# Substitutions in a helical minibinder against a VapC family toxin

The starting design was a 63-residue helical minibinder, modelled against a type II toxin-antitoxin system VapC family toxin from Bryobacterales. All structures and binding effects here came from computational prediction rather than measurement.

Target sequence: MQAFVLDVSACLPWCFEDEFSPLADQALDWAAEGSTLHFPAIWPLEIGNALHQAVRRQRITQEQAGRFLQELGNFLFHIHPPPDLFKLPTLLDLSRRHGLTVYDAAYLDLAMRLALPVATQDEALIRACTGVNVPLVGPTALPPE

Starting binder: SFEEAKRIVRPAVEEFIAEYRREHGDRADEAERRMRGSYRRVVMHFLINGNLDAVVRLLRYLA

Helix 2 supplied most of the interface, lying across the target helices that carry Trp14, Leu28 and Phe68. Helix 3 covered the target's acidic loop from Glu17 to Phe20, while helix 1 touched target Ala32 through its Phe2.

## R41K

Binder Arg41, in helix 2, hydrogen-bonded to the backbone of target Pro13 and Glu19, rested against Trp14 and formed a salt bridge with Asp25. With lysine there, the predicted change in binding was a large increase.

Lys41 gave up the salt bridge but kept the other contacts and added a hydrogen bond to the backbone of target Phe16. Its compact ammonium group probably fitted this cluster of carbonyls better than arginine's flat guanidinium. This variant became the working design.

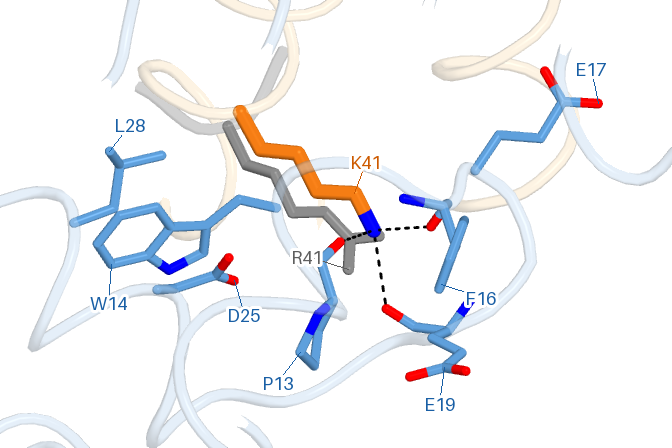
R41K near target Pro13, Trp14, Phe16, Glu19 and Asp25, with the old side chain gray, the new one orange and target residues blue. Here and below, any dashes link polar atoms that lie close in one sampled model; the description keeps to bonds found in a majority of the models.

## L47Y and I48E

Farther along helix 2, Leu47 lay against target Glu71, and Ile48 against target Gln64 and Phe68. With tyrosine and glutamate in their places, affinity was expected to fall sharply.

The variant could not be placed reliably on the target, so its contacts were unknown. Pushing a charge against Phe68 was a plausible cause, though the two substitutions were not separated. Neither was kept.

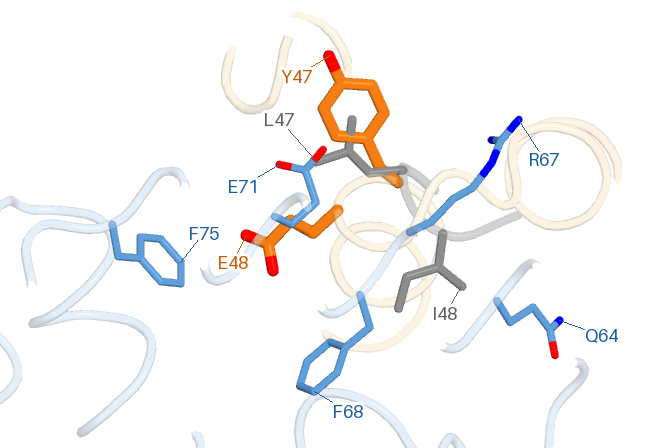
L47Y and I48E laid onto the earlier design's pose, beside target Gln64, Phe68 and Glu71.

## L62I

Binder Leu62, near the end of helix 3, touched target Phe20. When isoleucine was introduced, the computed verdict was impaired binding.

Ile62 still reached Phe20, but binder Lys41 lost its packing against target Trp14. Branching closer to the backbone may have shifted how the binder sat. Leucine stayed.

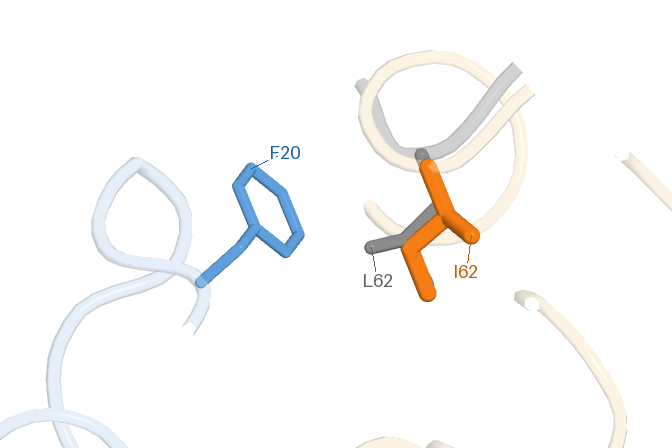
L62I beside target Phe20.

## L58N

Leu58, in the binder's helix 3, leaned on target Glu17. Predicted binding after the switch to asparagine was weaker.

Asn58 only grazed Glu17, and binder Tyr61 lost contact with it, although binder His45 gained target Cys15. The shorter, polar side chain probably covered the glutamate's carbon stem less well, and it was dropped.

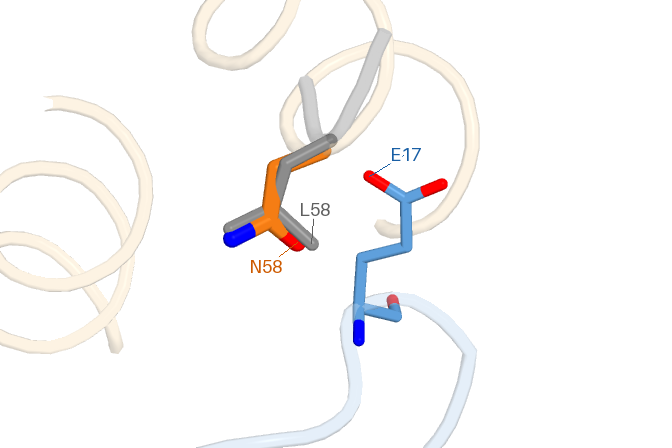
L58N beside target Glu17.

## R40H

Binder Arg40, in helix 2, lay against target Leu28 and formed salt bridges with Asp29 and Glu33. Built into the working design, histidine tightened the modelled binding.

His40 lost Glu33, kept Leu28, hydrogen-bonded to Asp29 and gained packing against Ala32. A compact ring seated on this target helix may have been worth more than salt bridges, which often contribute little when exposed to water. R40H was carried forward.

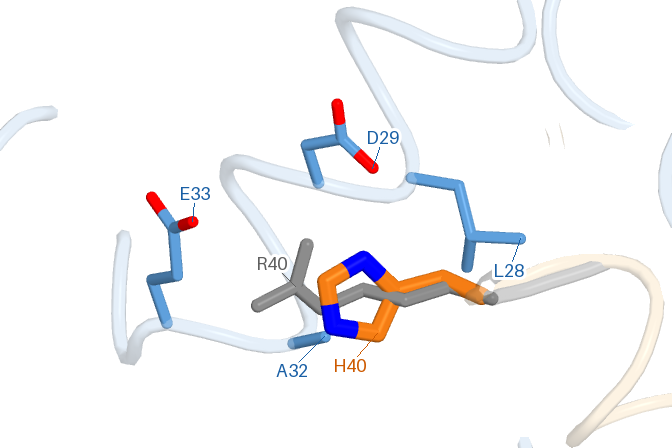
R40H with target Leu28, Asp29, Ala32 and Glu33.

## R57K and L62W

In helix 3, Arg57 formed a salt bridge with target Glu17, and Leu62 touched target Phe20. The predicted outcome of substituting lysine and tryptophan was an essentially unchanged complex.

Lys57 had no lasting contact, while Trp62 kept Phe20 and hydrogen-bonded to the Glu17 backbone. Binder His45 lost its hydrogen bond to the backbone of target Trp14 and its contact with Phe16. Gains and losses may have cancelled, and the pair was not adopted.

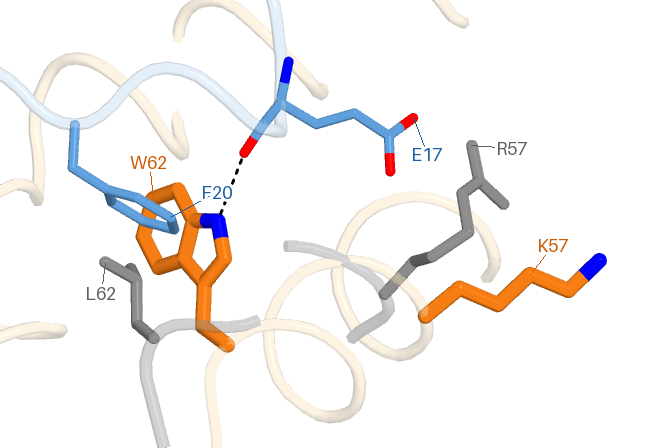
R57K and L62W near target Glu17 and Phe20.

## K41M

Binder Lys41 bonded to the backbone of target Pro13, Phe16 and Glu19 and lay against Trp14. For methionine, the computed change in binding was a decrease.

Met41 touched target Trp14, Asp25 and Leu28, but could not donate those hydrogen bonds, and neighbouring contacts rearranged. Extra packing apparently did not make up for leaving the carbonyls without their partner. Lysine was retained.

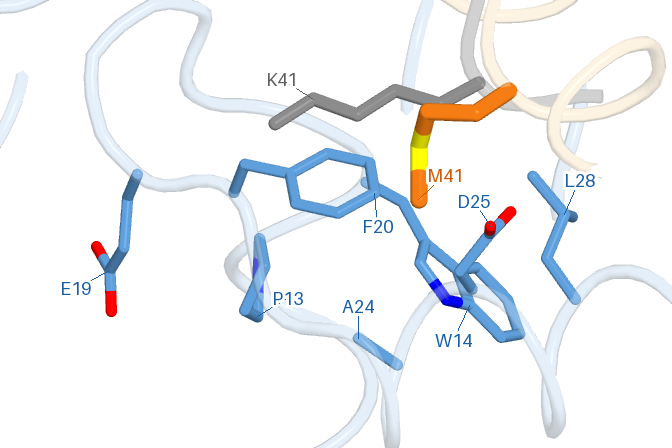
K41M among target Pro13, Trp14, Glu19, Asp25 and Leu28.

## V42A and H45Q

In helix 2, Val42 had no persistent target contact, while His45 hydrogen-bonded to the backbone of target Trp14 and Cys15 and touched Phe16 and Glu17. With alanine and glutamine in their places, affinity was expected to rise.

Gln45 kept the backbone bonds and the Glu17 contact, Ala42 stayed out of the interface, and binder Met44 gained target Trp14. A flexible amide may have made those bonds with less strain, or alanine may have steadied the helix. Neither could be credited alone, and both joined the working design.

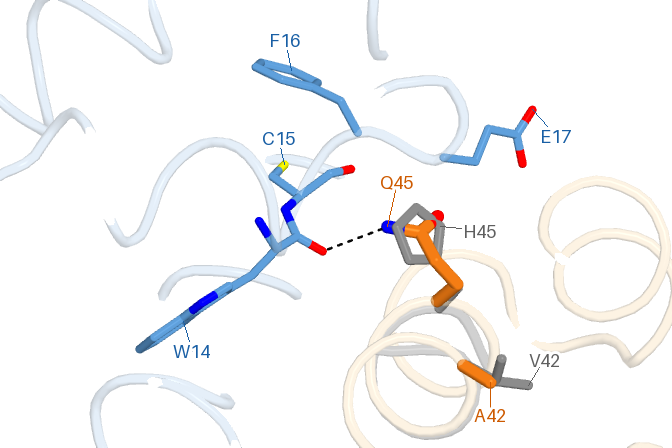
V42A and H45Q with target Trp14, Cys15, Phe16 and Glu17.

## Q45W and A54H

Binder Gln45 held the backbone of target Trp14 and Cys15, while Ala54 in helix 3 only brushed target Glu17. When tryptophan and histidine were introduced, the prediction was for poorer binding.

Trp45 packed against Cys15 and hydrogen-bonded to Glu17, but the earlier backbone bonds disappeared, as did binder Met44's contact with Trp14. His54 remained peripheral. The bulky indole probably fitted poorly, though His54 could have contributed. Both were discarded.

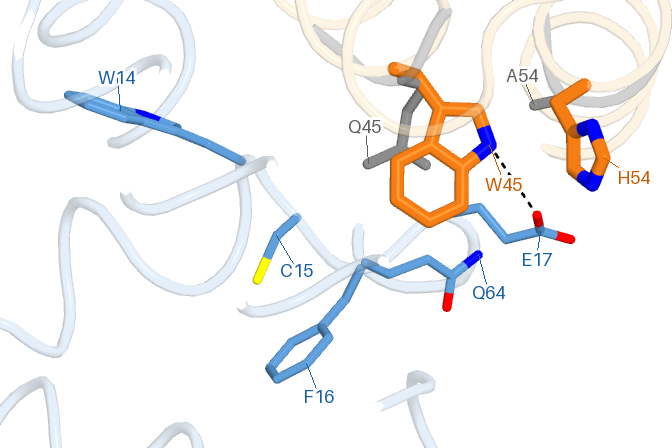
Q45W and A54H near target Trp14, Cys15 and Glu17.

## L47M

Binder Leu47 rested on target Glu71. Modelled binding after substitution with methionine was about the same.

Met47 made the same contact, suggesting that a flexible hydrophobic chain of similar size could do the same job. The working design kept leucine.

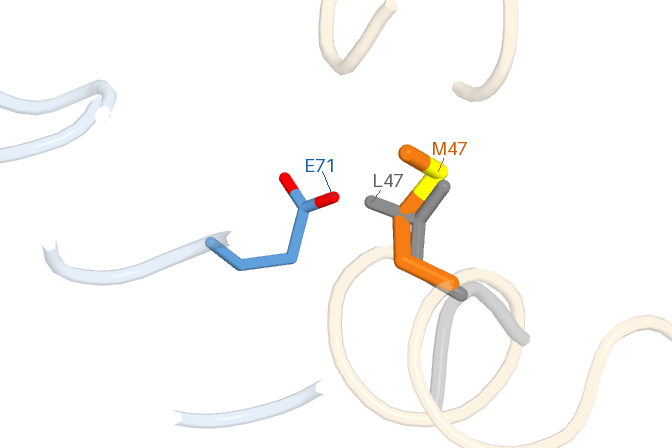
L47M beside target Glu71.

## I48S and L58Q

Binder Ile48 nestled among target Cys15, Gln64 and Phe68, with its backbone hydrogen-bonded to Arg67, while binder Leu58 covered target Glu17. Placed in the working design, serine and glutamine loosened predicted binding.

Ser48 scarcely reached the target, and binder Met44 lost target Trp14, whereas Gln58 still lay against Glu17. That pointed to lost hydrophobic packing at position 48, without proving it. The pair was rejected.

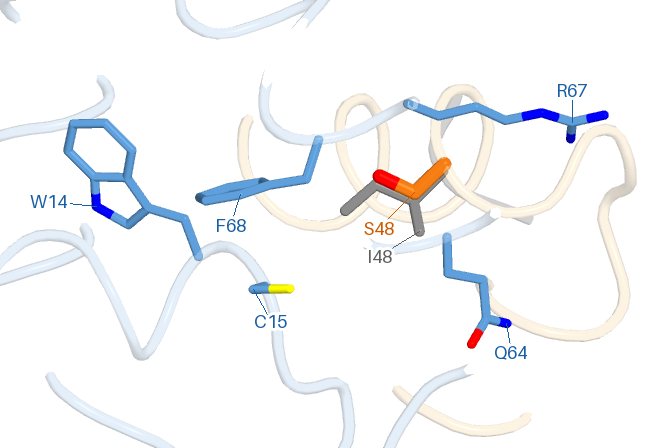
I48S with target Cys15, Gln64, Arg67 and Phe68.

## G37F and L47T

In helix 2, Gly37 skimmed target Asp25 and Asp29, and Leu47 touched target Glu71. The computed outcome of phenylalanine and threonine at these positions was a less stable complex.

Phe37 packed against target Pro22, Asp25 and Gln26, and Thr47 kept Glu71, so the contacts did not explain the loss. Threonine's lower helix propensity was one possibility. Neither was carried forward.

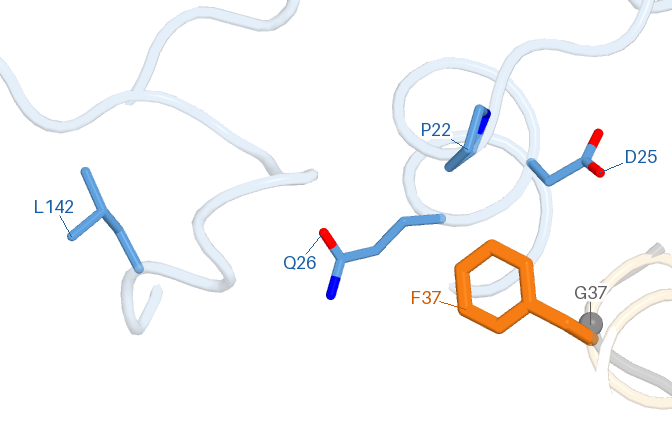
G37F near target Pro22, Asp25 and Gln26.

## R34Y

Binder Arg34, in helix 2, lay against target Phe20. With tyrosine, predicted binding decreased.

Tyr34 also touched Phe20, while binder Tyr61 lost target Glu19. The contacts offered little explanation, but a positive charge may have suited an aromatic ring in acidic surroundings. Arginine stayed.

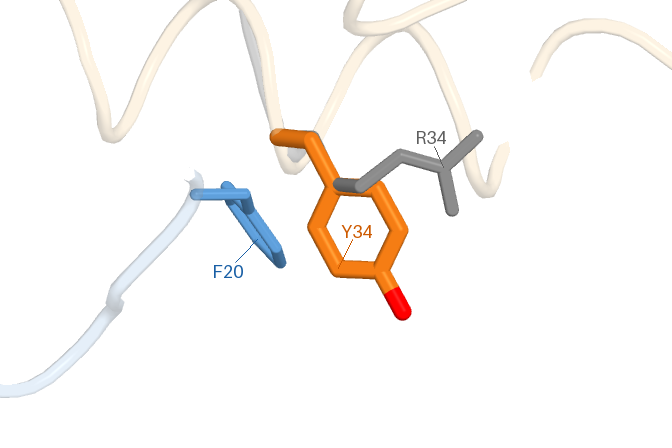
R34Y beside target Phe20.

## K41L

Binder Lys41 still linked the backbone of target Pro13, Phe16 and Glu19, next to Trp14. With leucine in its place, affinity was expected to drop.

Leu41 retained only Trp14, and binder Met44 lost target Phe68. As with methionine, the likely problem was the missing hydrogen-bond donor, and lysine was kept.

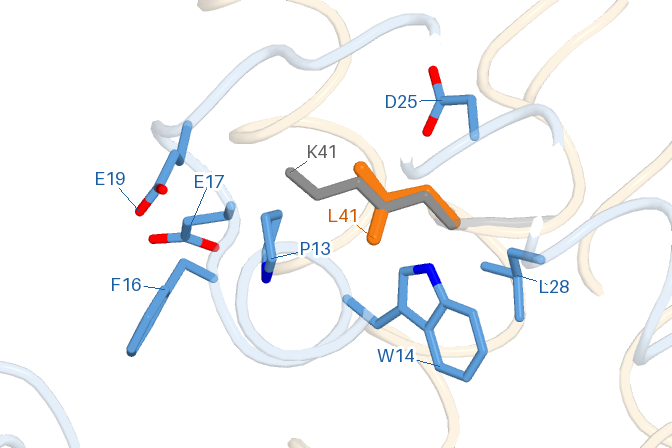
K41L among target Pro13, Trp14, Phe16 and Glu19.

## Y61R

Binder Tyr61, in helix 3, lay across target Asp18, Glu19 and Phe20 and hydrogen-bonded to the Asp18 backbone. When arginine was introduced, the modelled verdict was no real change in binding.

Arg61 kept packing against Asp18 and Phe20 and traded the backbone bond for a salt bridge with target Glu17. Binder Leu58 gained packing, while binder Arg34, Lys41 and Arg57 lost some. The exchange seemed roughly even, and tyrosine remained.

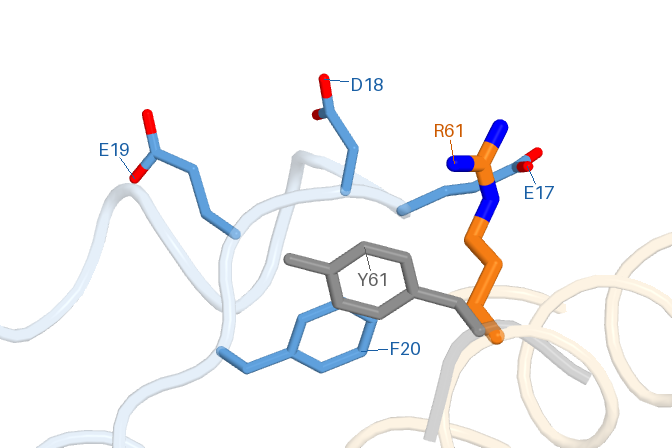
Y61R with target Glu17, Asp18, Glu19 and Phe20.

## L47F

Binder Leu47 again started out against target Glu71. Computed binding after the change to phenylalanine was weaker.

Phe47 kept that contact, leaving no obvious cause. Since methionine had been tolerated, the rigid ring may have been the wrong shape. It was not kept.

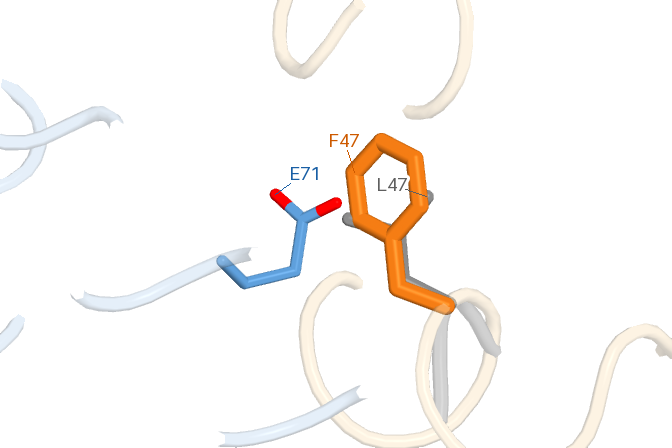
L47F beside target Glu71.

## G37N and R57Y

Binder Gly37 made only glancing contact with target Asp25 and Asp29, while binder Arg57 packed and paired its charge with target Glu17. Added to the working design, asparagine and tyrosine greatly loosened predicted binding.

Asn37 remained marginal, and Tyr57 touched target Glu17 and Asp18 without a salt bridge. The earlier Lys57 variant had lost that bridge at no net cost, albeit alongside Trp62, so removing the positive charge may have mattered more. Asn37 could also have been responsible, and both were dropped.

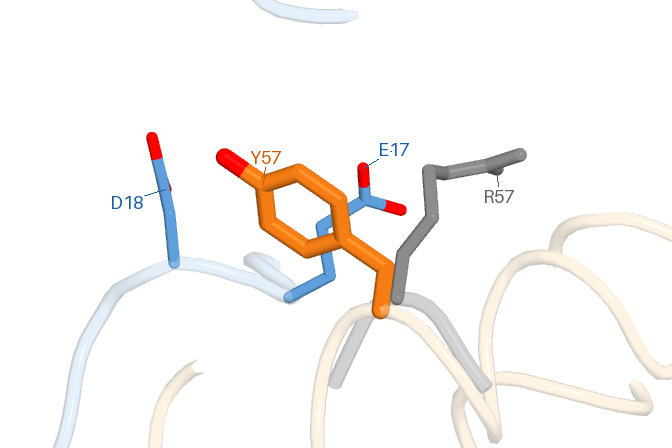
R57Y near target Glu17 and Asp18.

## The resulting design: R40H, K41, A42 and Q45 together

The best design carried R40H, R41K, V42A and H45Q. It was predicted to bind far better than the start, with a confidently modelled interface.

Final binder: SFEEAKRIVRPAVEEFIAEYRREHGDRADEAERRMRGSYHKAVMQFLINGNLDAVVRLLRYLA

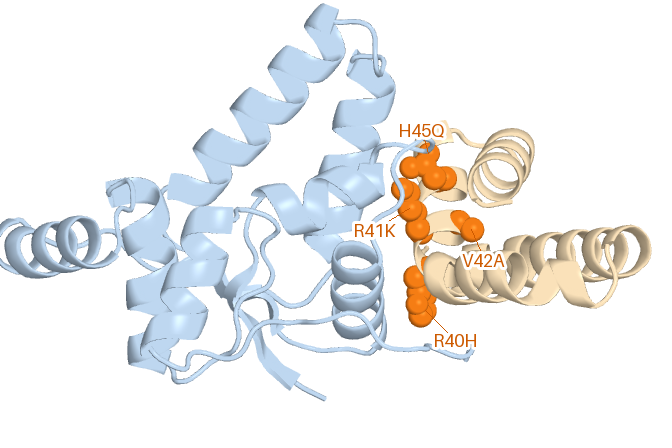
The whole final complex, with the target pale blue, the binder pale orange and side chains that differ from the start as orange spheres.

## What this target wanted

The predictions favored hydrogen bonds from helix 2 to the target backbone between Pro13 and Glu19. Lysine at binder position 41 was the clearest preference, beating arginine, methionine and leucine. Glutamine at 45, tested together with alanine at 42, bonded to the same stretch. At 40, histidine against target Leu28, Asp29 and Ala32 outperformed a salt-bridging arginine.

Around that polar centre, the favored designs kept hydrophobic packing from binder Met44 and Ile48 near target Phe68, leucine or methionine at 47, and leucines at 58 and 62. They also retained binder Arg34 and Arg57 beside the acidic loop, with tyrosine or arginine acceptable at 61.

The predictions argued against nonpolar residues at 41, and against R34Y, L47F, L58N and L62I individually. Serine or glutamate at 48, tryptophan at 45, tyrosine at 57 and replacements for Gly37 also looked unfavorable, although that evidence came only from paired substitutions.